Q: The target is the phosphocarrier protein HPr from Collinsella: MLEFSHVLLGPEGLHARPVTCICSEAHLWKSSITVTLGGLSVNATDLMGLMGLMAKCGDELIVTVNGPDEEACCEAMRSVFDF

The starting binder is a nanobody, numbered sequentially along its chain: QVQLVESGGGLVQAGDSLRLSCAASGRTFSIEAMGWFRQALGKEREFVAVISWSDGTAYYTDSVKGRFTISRDNAKNTVYLQMNSLKPEDTAVYYCARFDLPPTPRAGRYPLELYWGQGTQVTVSS

Co-folded model of the target and the binder:
Amino acid sequence: MLEFSHVLLGPEGLHARPVTCICSEAHLWKSSITVTLGGLSVNATDLMGLMGLMAKCGDELIVTVNGPDEEACCEAMRSVFDF
Amino acid sequence: QVQLVESGGGLVQAGDSLRLSCAASGRTFSIEAMGWFRQALGKEREFVAVISWSDGTAYYTDSVKGRFTISRDNAKNTVYLQMNSLKPEDTAVYYCARFDLPPTPRAGRYPLELYWGQGTQVTVSS
Repeated sequence: MLEFSHVLLGPEGLHARPVTCICSEAHLWKSSITVTLGGLSVNATDLMGLMGLMAKCGDELIVTVNGPDEEACCEAMRSVFDF
Repeated sequence: QVQLVESGGGLVQAGDSLRLSCAASGRTFSIEAMGWFRQALGKEREFVAVISWSDGTAYYTDSVKGRFTISRDNAKNTVYLQMNSLKPEDTAVYYCARFDLPPTPRAGRYPLELYWGQGTQVTVSS
């Protein structure tokens, strides 16, 4: 199990483009990928769940990766979170 | 080819209502969600509302909660945005968005795709 955090820097927060990129990347991997904001956790393959987080600029997201390909998956997910 | 056609924009006064429509065509069996985004002059495109195509679950940005309602008609492949109690700060180009999940989950292509309409202008004068 691997984990990283990301603080949203963009003024729009977690809007359509970032959500689509996260969700698309998450669908490529066998690992389970969870995005957590505060006490609310969603699977990164769940488009509606990601939108529902309503994450804003300055919010800290915890990304948790667990599975057979977790090392490569985690590196790919870090690259997606550059907003 | 996927196409999205918005309609219903216009010039109105503060407090008025408008209803936006967006009809989707092409590969409509793969629609995961549809939504509305808006872009005011000099600003980035921002989220307004999204609705799940399968079960109708909806989310709204805080500034529109209680005033805007998103709805869908799966038979017509159309999403609507009912905008009540409009304010000058709602002035923007409103874009329909379509999130597709193609039916081949183990294919090598990206599984989720995002499509945009051309936009419809909503202007709310004070």

A: The structures and binding effects described here are computed, and experiments would be needed to confirm them.

Q: What does I51S/F99L/Y110F do to the binder?

A: Predicted affinity decreases sharply. In the starting binder, Ile51 in CDR2 only grazes target Met48, while in CDR3 Phe99 lies against target Ala16 and Leu47, and Tyr110 against target Ser24 and Leu28. The variant cannot be placed reliably on the target, so its contacts are unknown, and no single replacement can be blamed.

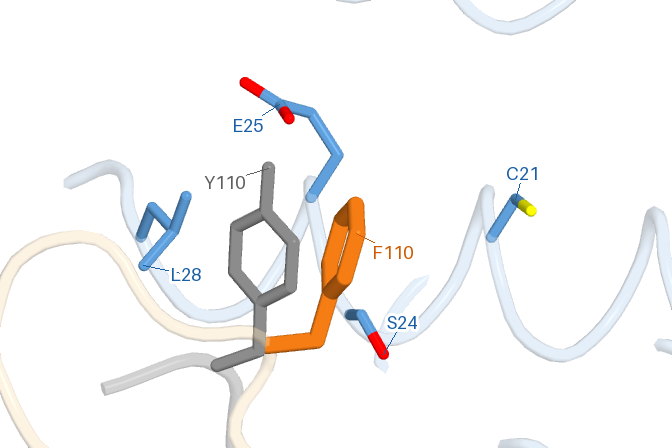
Y110F is shown near target Ser24 and Leu28, with the old side chain gray, the new one orange and target residues blue. Here and below, any dashes link polar atoms that lie close in one sampled model; the text goes by what most predictions agree on, which may be fewer bonds.

Q: What about Y59V/L114G, in CDR2 and CDR3?

A: Its predicted affinity is far lower than the starting design's. Binder Tyr59 originally covers target Met48 and Gly52, and binder Leu114 meets target Ala16 and Arg17. No dependable complex emerges for the variant. Both replacements remove nonpolar surface, and glycine also loosens the backbone, so either could be responsible.

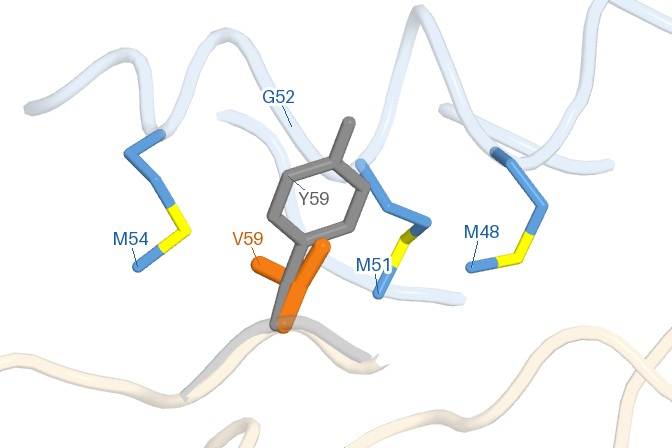
Y59V is overlaid on the earlier design's binding position, beside target Met48, Met51, Gly52 and Met54.

Q: How does E32P/L114V fare?

A: Predicted affinity decreases greatly. Binder Glu32, in CDR1, starts at the fringe of target Leu47, and the variant's contacts are uncertain. Proline may distort CDR1, or the shorter valine may fall short of target Ala16 and Arg17, but the two effects cannot be separated.

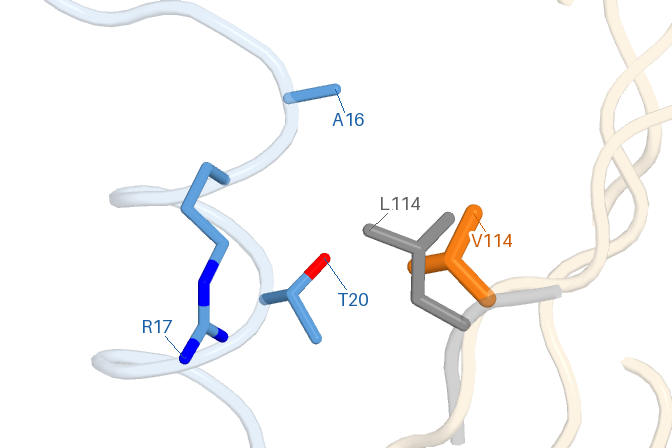
L114V is shown with target Ala16, Arg17 and Thr20.

Q: And F99N on its own?

A: This variant has much lower predicted affinity. The ring of binder Phe99 rests on target Ala16 and Leu47, whose side chains offer no hydrogen-bond partners to an amide. Asparagine leaves the binding arrangement unresolved, which suggests that a small polar residue cannot stand in for the ring on this hydrophobic patch.

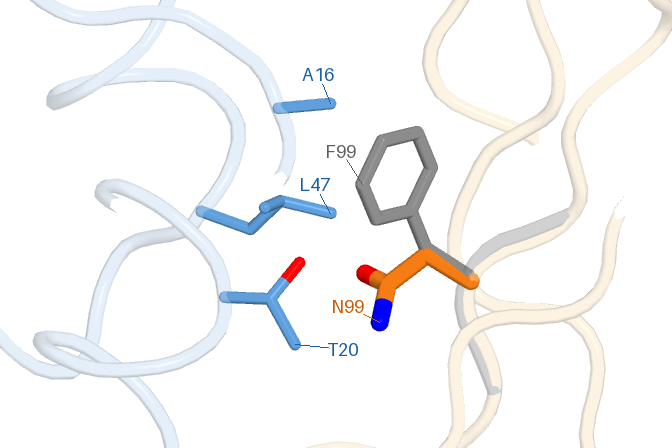
F99N is overlaid on the earlier design's binding position, near target Ala16, Thr20 and Leu47.

Q: What happens with Y110Q/L114Y, both in CDR3?

A: There is a large decrease in predicted affinity, so the starting binder remains the best design so far. Glutamine removes the ring beside target Ser24 and Leu28, while tyrosine adds bulk where leucine meets target Ala16 and Arg17. Crowding there is plausible, but without a trustworthy structure it is only a guess.

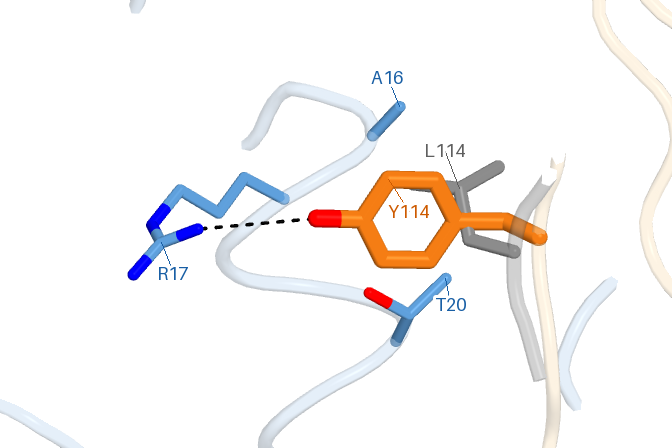
L114Y appears alongside target Ala16, Arg17 and Thr20.

Q: What does Y110K do?

A: Predicted affinity increases, making this the best design so far. Where binder Tyr110 leans on target Ser24 and Leu28, Lys110 only brushes Ser24, so the ring appears dispensable. The contacts do not explain the gain. A positive charge might suit the nearby target Glu25, although no salt bridge is predicted.

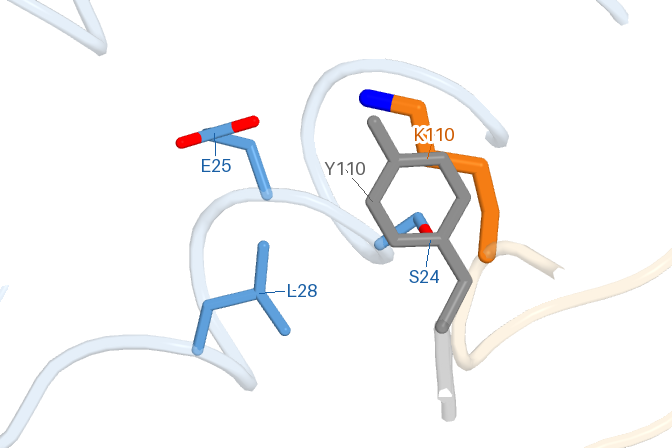
Y110K is shown with target Ser24, Glu25 and Leu28.

Q: With Lys110 carried forward, what about L112Q in the same loop?

A: Predicted affinity is much lower. Binder Leu112 nestles among target Thr20, Cys23, Ser24 and Leu47, all in helices, and forms a backbone hydrogen bond to Ser24. The variant has no clear placement. Putting an amide into this partly hydrophobic site probably costs favorable interactions with water and returns little.

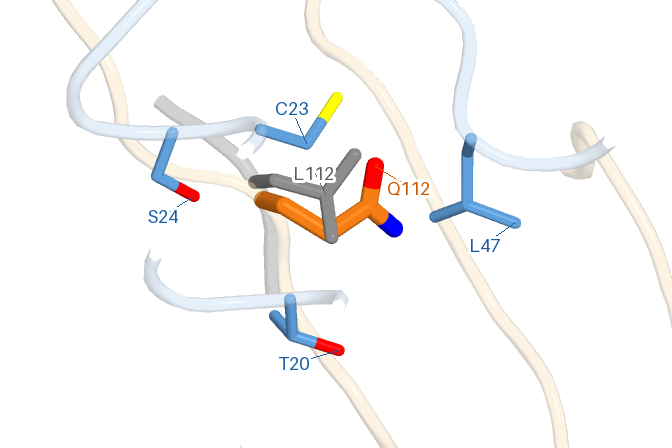
L112Q is shown among target Thr20, Cys23, Ser24 and Leu47.

Q: How does A58I, in CDR2, compare?

A: Predicted affinity is essentially unchanged, and the replacement is not kept. Neither alanine nor isoleucine at binder position 58 makes a lasting contact with the target. The neighboring binder Thr57 comes to rest on target Met48, with no evident benefit.

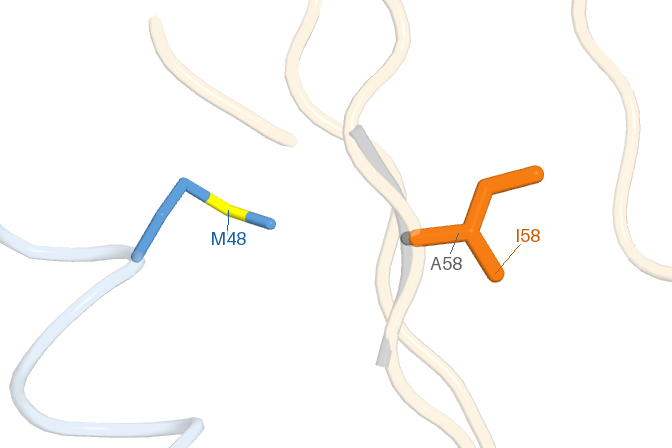
A58I is shown with target Met48.

Q: What comes of F99W/L112I?

A: Predicted affinity is higher, and both replacements join Lys110 in the best design so far. Binder Trp99 keeps the contacts with target Ala16 and Leu47, and adds packing and a hydrogen bond with target Thr20. Its indole offers a broader surface than phenylalanine, plus an NH donor. Binder Ile112 trades target Leu47 for His27 while retaining Thr20, Cys23, Ser24 and the backbone hydrogen bond. Tryptophan is an appealing explanation, but the gain belongs to the pair.

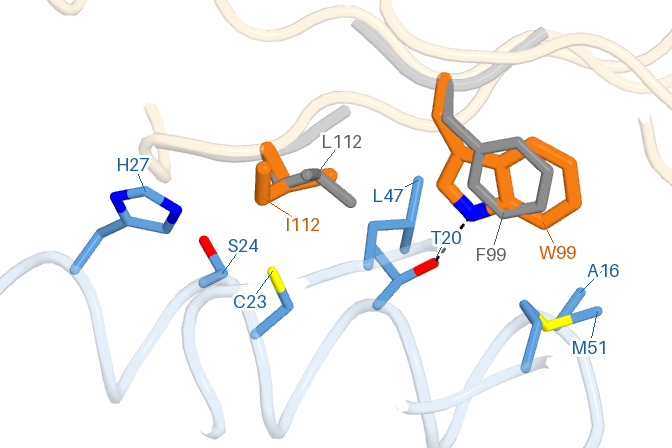
F99W and L112I are shown with target residues including Ala16, Thr20, Ser24, His27 and Leu47.

Q: What does E32Q do on that background?

A: Predicted affinity stays about the same, so binder Glu32 remains. Its faint contact with target Leu47 gives way to no persistent contact for glutamine. The negative charge at this peripheral CDR1 position seems to matter little.

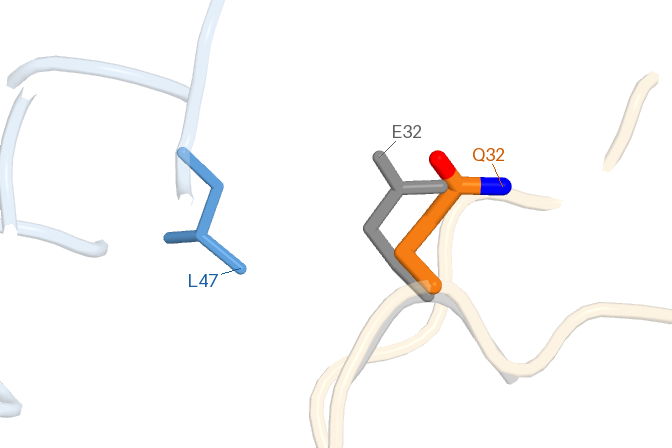
E32Q is shown with target Leu47.

Q: And V50F, in CDR2?

A: Predicted affinity decreases steeply. Binder Val50 sits against target Met48 and Met51. Phenylalanine keeps both and reaches target Leu47, and binder Lys110 settles against target Ser24. These added contacts do not account for the loss. The ring may be too bulky to fit without strain where valine already meets the target helix.

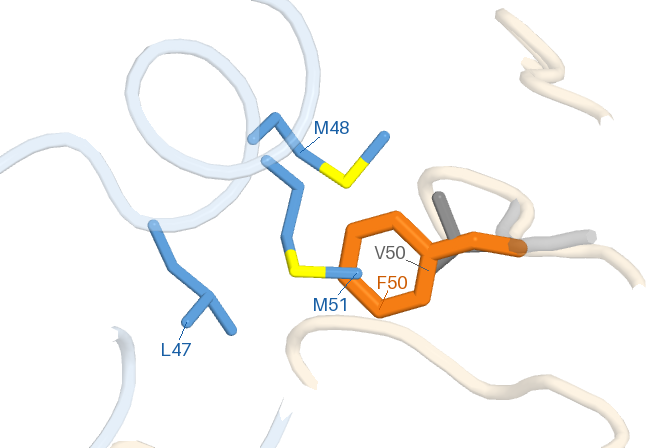
V50F appears beside target Leu47, Met48 and Met51.

Q: What is the result of E32Q/P102V/I112V?

A: Predicted affinity increases, and all three are carried into the best design so far. Binder Gln32 lightly touches target Thr45 and Leu47, while binder position 102, in CDR3, has no stable contact as either proline or valine. Binder Val112 gives up target Thr20 and His27 but holds Cys23, Ser24 and the backbone hydrogen bond. The contacts leave the gain unexplained. Since E32Q alone is neutral, a better-fitting CDR3 is a reasonable inference, though neither valine is tested alone.

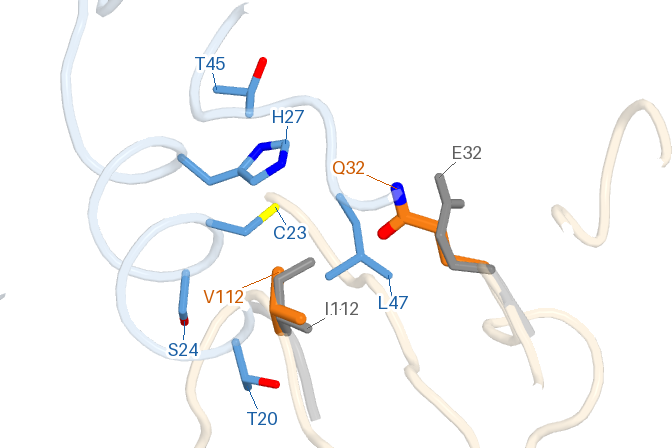
I112V and E32Q are shown with target Thr20, Cys23, Ser24, His27, Thr45 and Leu47.

Q: How about L101K/P103L, on either side of binder Val102?

A: This pair gives lower predicted affinity and is dropped. Binder Leu101 lies against target His27, which lysine only skims. Binder Pro103 has a glancing contact with the same histidine that leucine does not maintain. Poorer coverage of His27 may be the cause, as may the loss of proline's restraint on the loop.

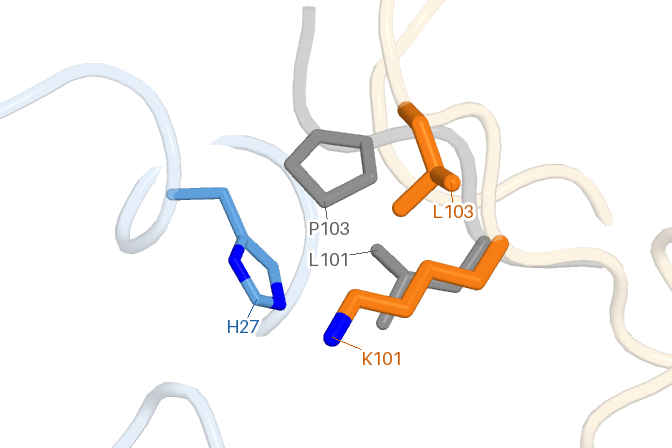
L101K and P103L are shown with target His27.

Q: What does I51W do in CDR2?

A: Predicted affinity is far lower. Binder Ile51 hardly reaches target Met48, and tryptophan makes no consistent target contact, yet the whole nanobody shifts. Binder Phe47 loses target Met54, binder Ser52 loses target Met48, and binder Tyr59 loses target Gly52. This isoleucine usually points into a nanobody's core, so a large ring there probably disturbs the surface that its neighbors present.

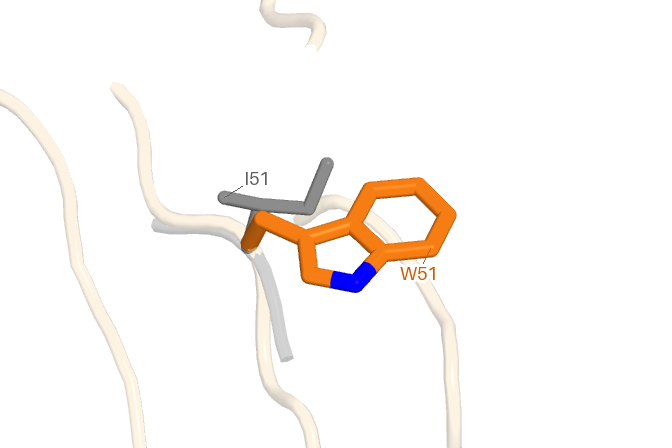
I51W is shown with the old binder overlaid on the new binding position and no target residue close enough to draw.

Q: What about V112Q?

A: The decrease in predicted affinity is large. Binder Gln112 still meets target Cys23 and keeps the backbone hydrogen bond to target Ser24, but no longer packs against that serine. Binder Leu101 also comes away from target His27. Together with L112Q, this suggests that the backbone bond is not enough and that the site favors an aliphatic side chain.

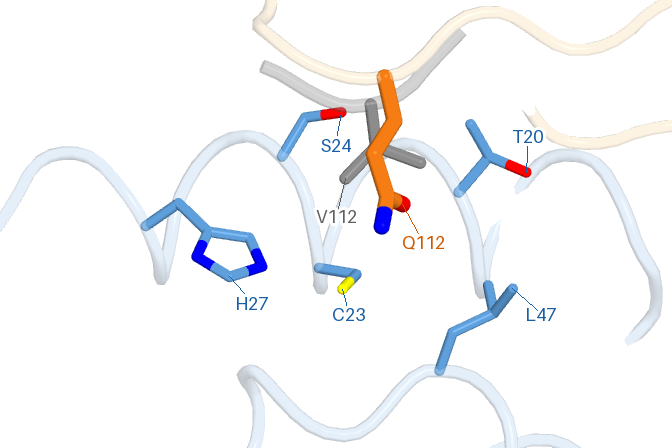
V112Q is shown among target Thr20, Cys23, Ser24, His27 and Leu47.

Q: How does S52T, in CDR2, turn out?

A: Predicted affinity decreases greatly. Binder Ser52 fits against target Met48, whereas threonine makes only marginal contact, and binder Tyr59 loses target Gly52. Threonine keeps the hydroxyl and adds just a methyl group, so the likely problem is a lack of room for the branch.

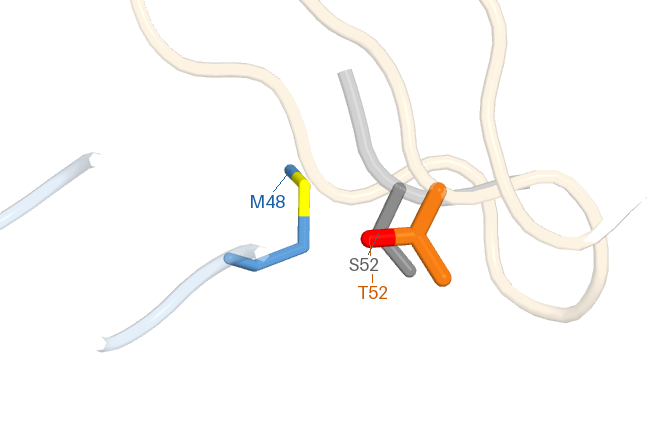
S52T is shown next to target Met48.

Q: And S52I/W99V?

A: The variant's predicted affinity is much lower, and its bound structure is uncertain. Isoleucine puts a branched side chain where serine meets target Met48. Valine removes the indole that spans target Ala16, Thr20, Leu47 and Met51 and hydrogen-bonds to Thr20. Given S52T and F99N, either replacement could be harmful.

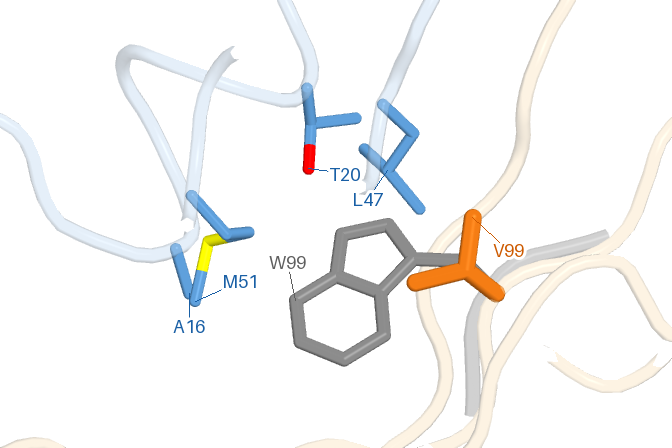
W99V is overlaid on the earlier design's binding position, with target Ala16, Thr20, Leu47 and Met51.

Q: What happens with S52R/L101I/P103I?

A: Predicted affinity decreases sharply. Binder Arg52 still lies against target Met48, but binder Ile101 scarcely reaches target His27, and binder Ile103 loses proline's light touch on it. Binder Trp99 also parts from target Met51. The weakened His27 contact echoes L101K/P103L, although arginine's bulk and charge may contribute too.

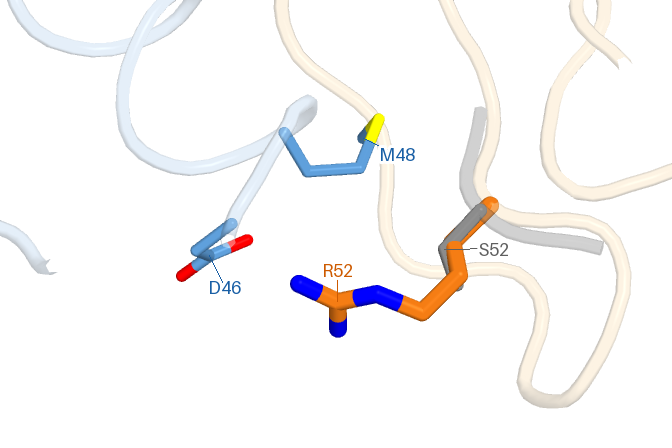
S52R is shown with target Asp46 and Met48.

Q: Which design is best overall?

A: It is the starting nanobody with E32Q/F99W/P102V/Y110K/L112V. Its predicted affinity is far higher than at the start, and its interface is modelled with confidence. Its sequence is: QVQLVESGGGLVQAGDSLRLSCAASGRTFSIQAMGWFRQALGKEREFVAVISWSDGTAYYTDSVKGRFTISRDNAKNTVYLQMNSLKPEDTAVYYCARWDLVPTPRAGRKPVELYWGQGTQVTVSS

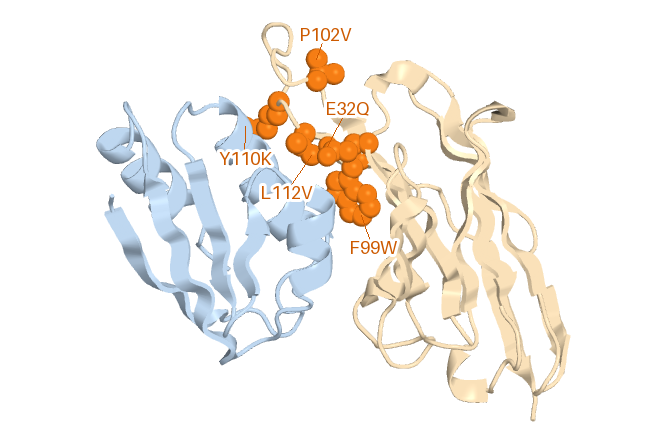
The final complex has the target in pale blue and the binder in pale orange, with side chains that differ from the start as orange spheres.

Q: What does this target want from a binder?

A: The predictions favor closely fitted, mostly nonpolar coverage of its helices. In CDR3, that means a large aromatic at position 99, where tryptophan covers target Ala16, Leu47 and Met51 and hydrogen-bonds to Thr20. Binder position 112 suits an aliphatic residue against target Cys23 and Ser24, with a backbone hydrogen bond to Ser24. The best design also retains Leu101 and Pro111 against target His27, and Leu114 against target Ala16 and Thr20, though none of these is replaced alone. At binder position 110, lysine is favored over tyrosine.

Around target Met48, the predictions favor keeping CDR2's compact Val50 and small Ser52, with Ile51 as their likely support and Tyr59 reaching target Gly52. The binder's framework contributes Phe37 and Trp116 against target Ala16, and Phe47 against target Met51 and Met54, with alternatives untested.

The changes to avoid in the binder are polar amides at 99 or 112 and extra bulk at 50, 51 or 52. Loosening the contact with target His27 also looks unfavorable, and adding contacts does not by itself raise predicted affinity.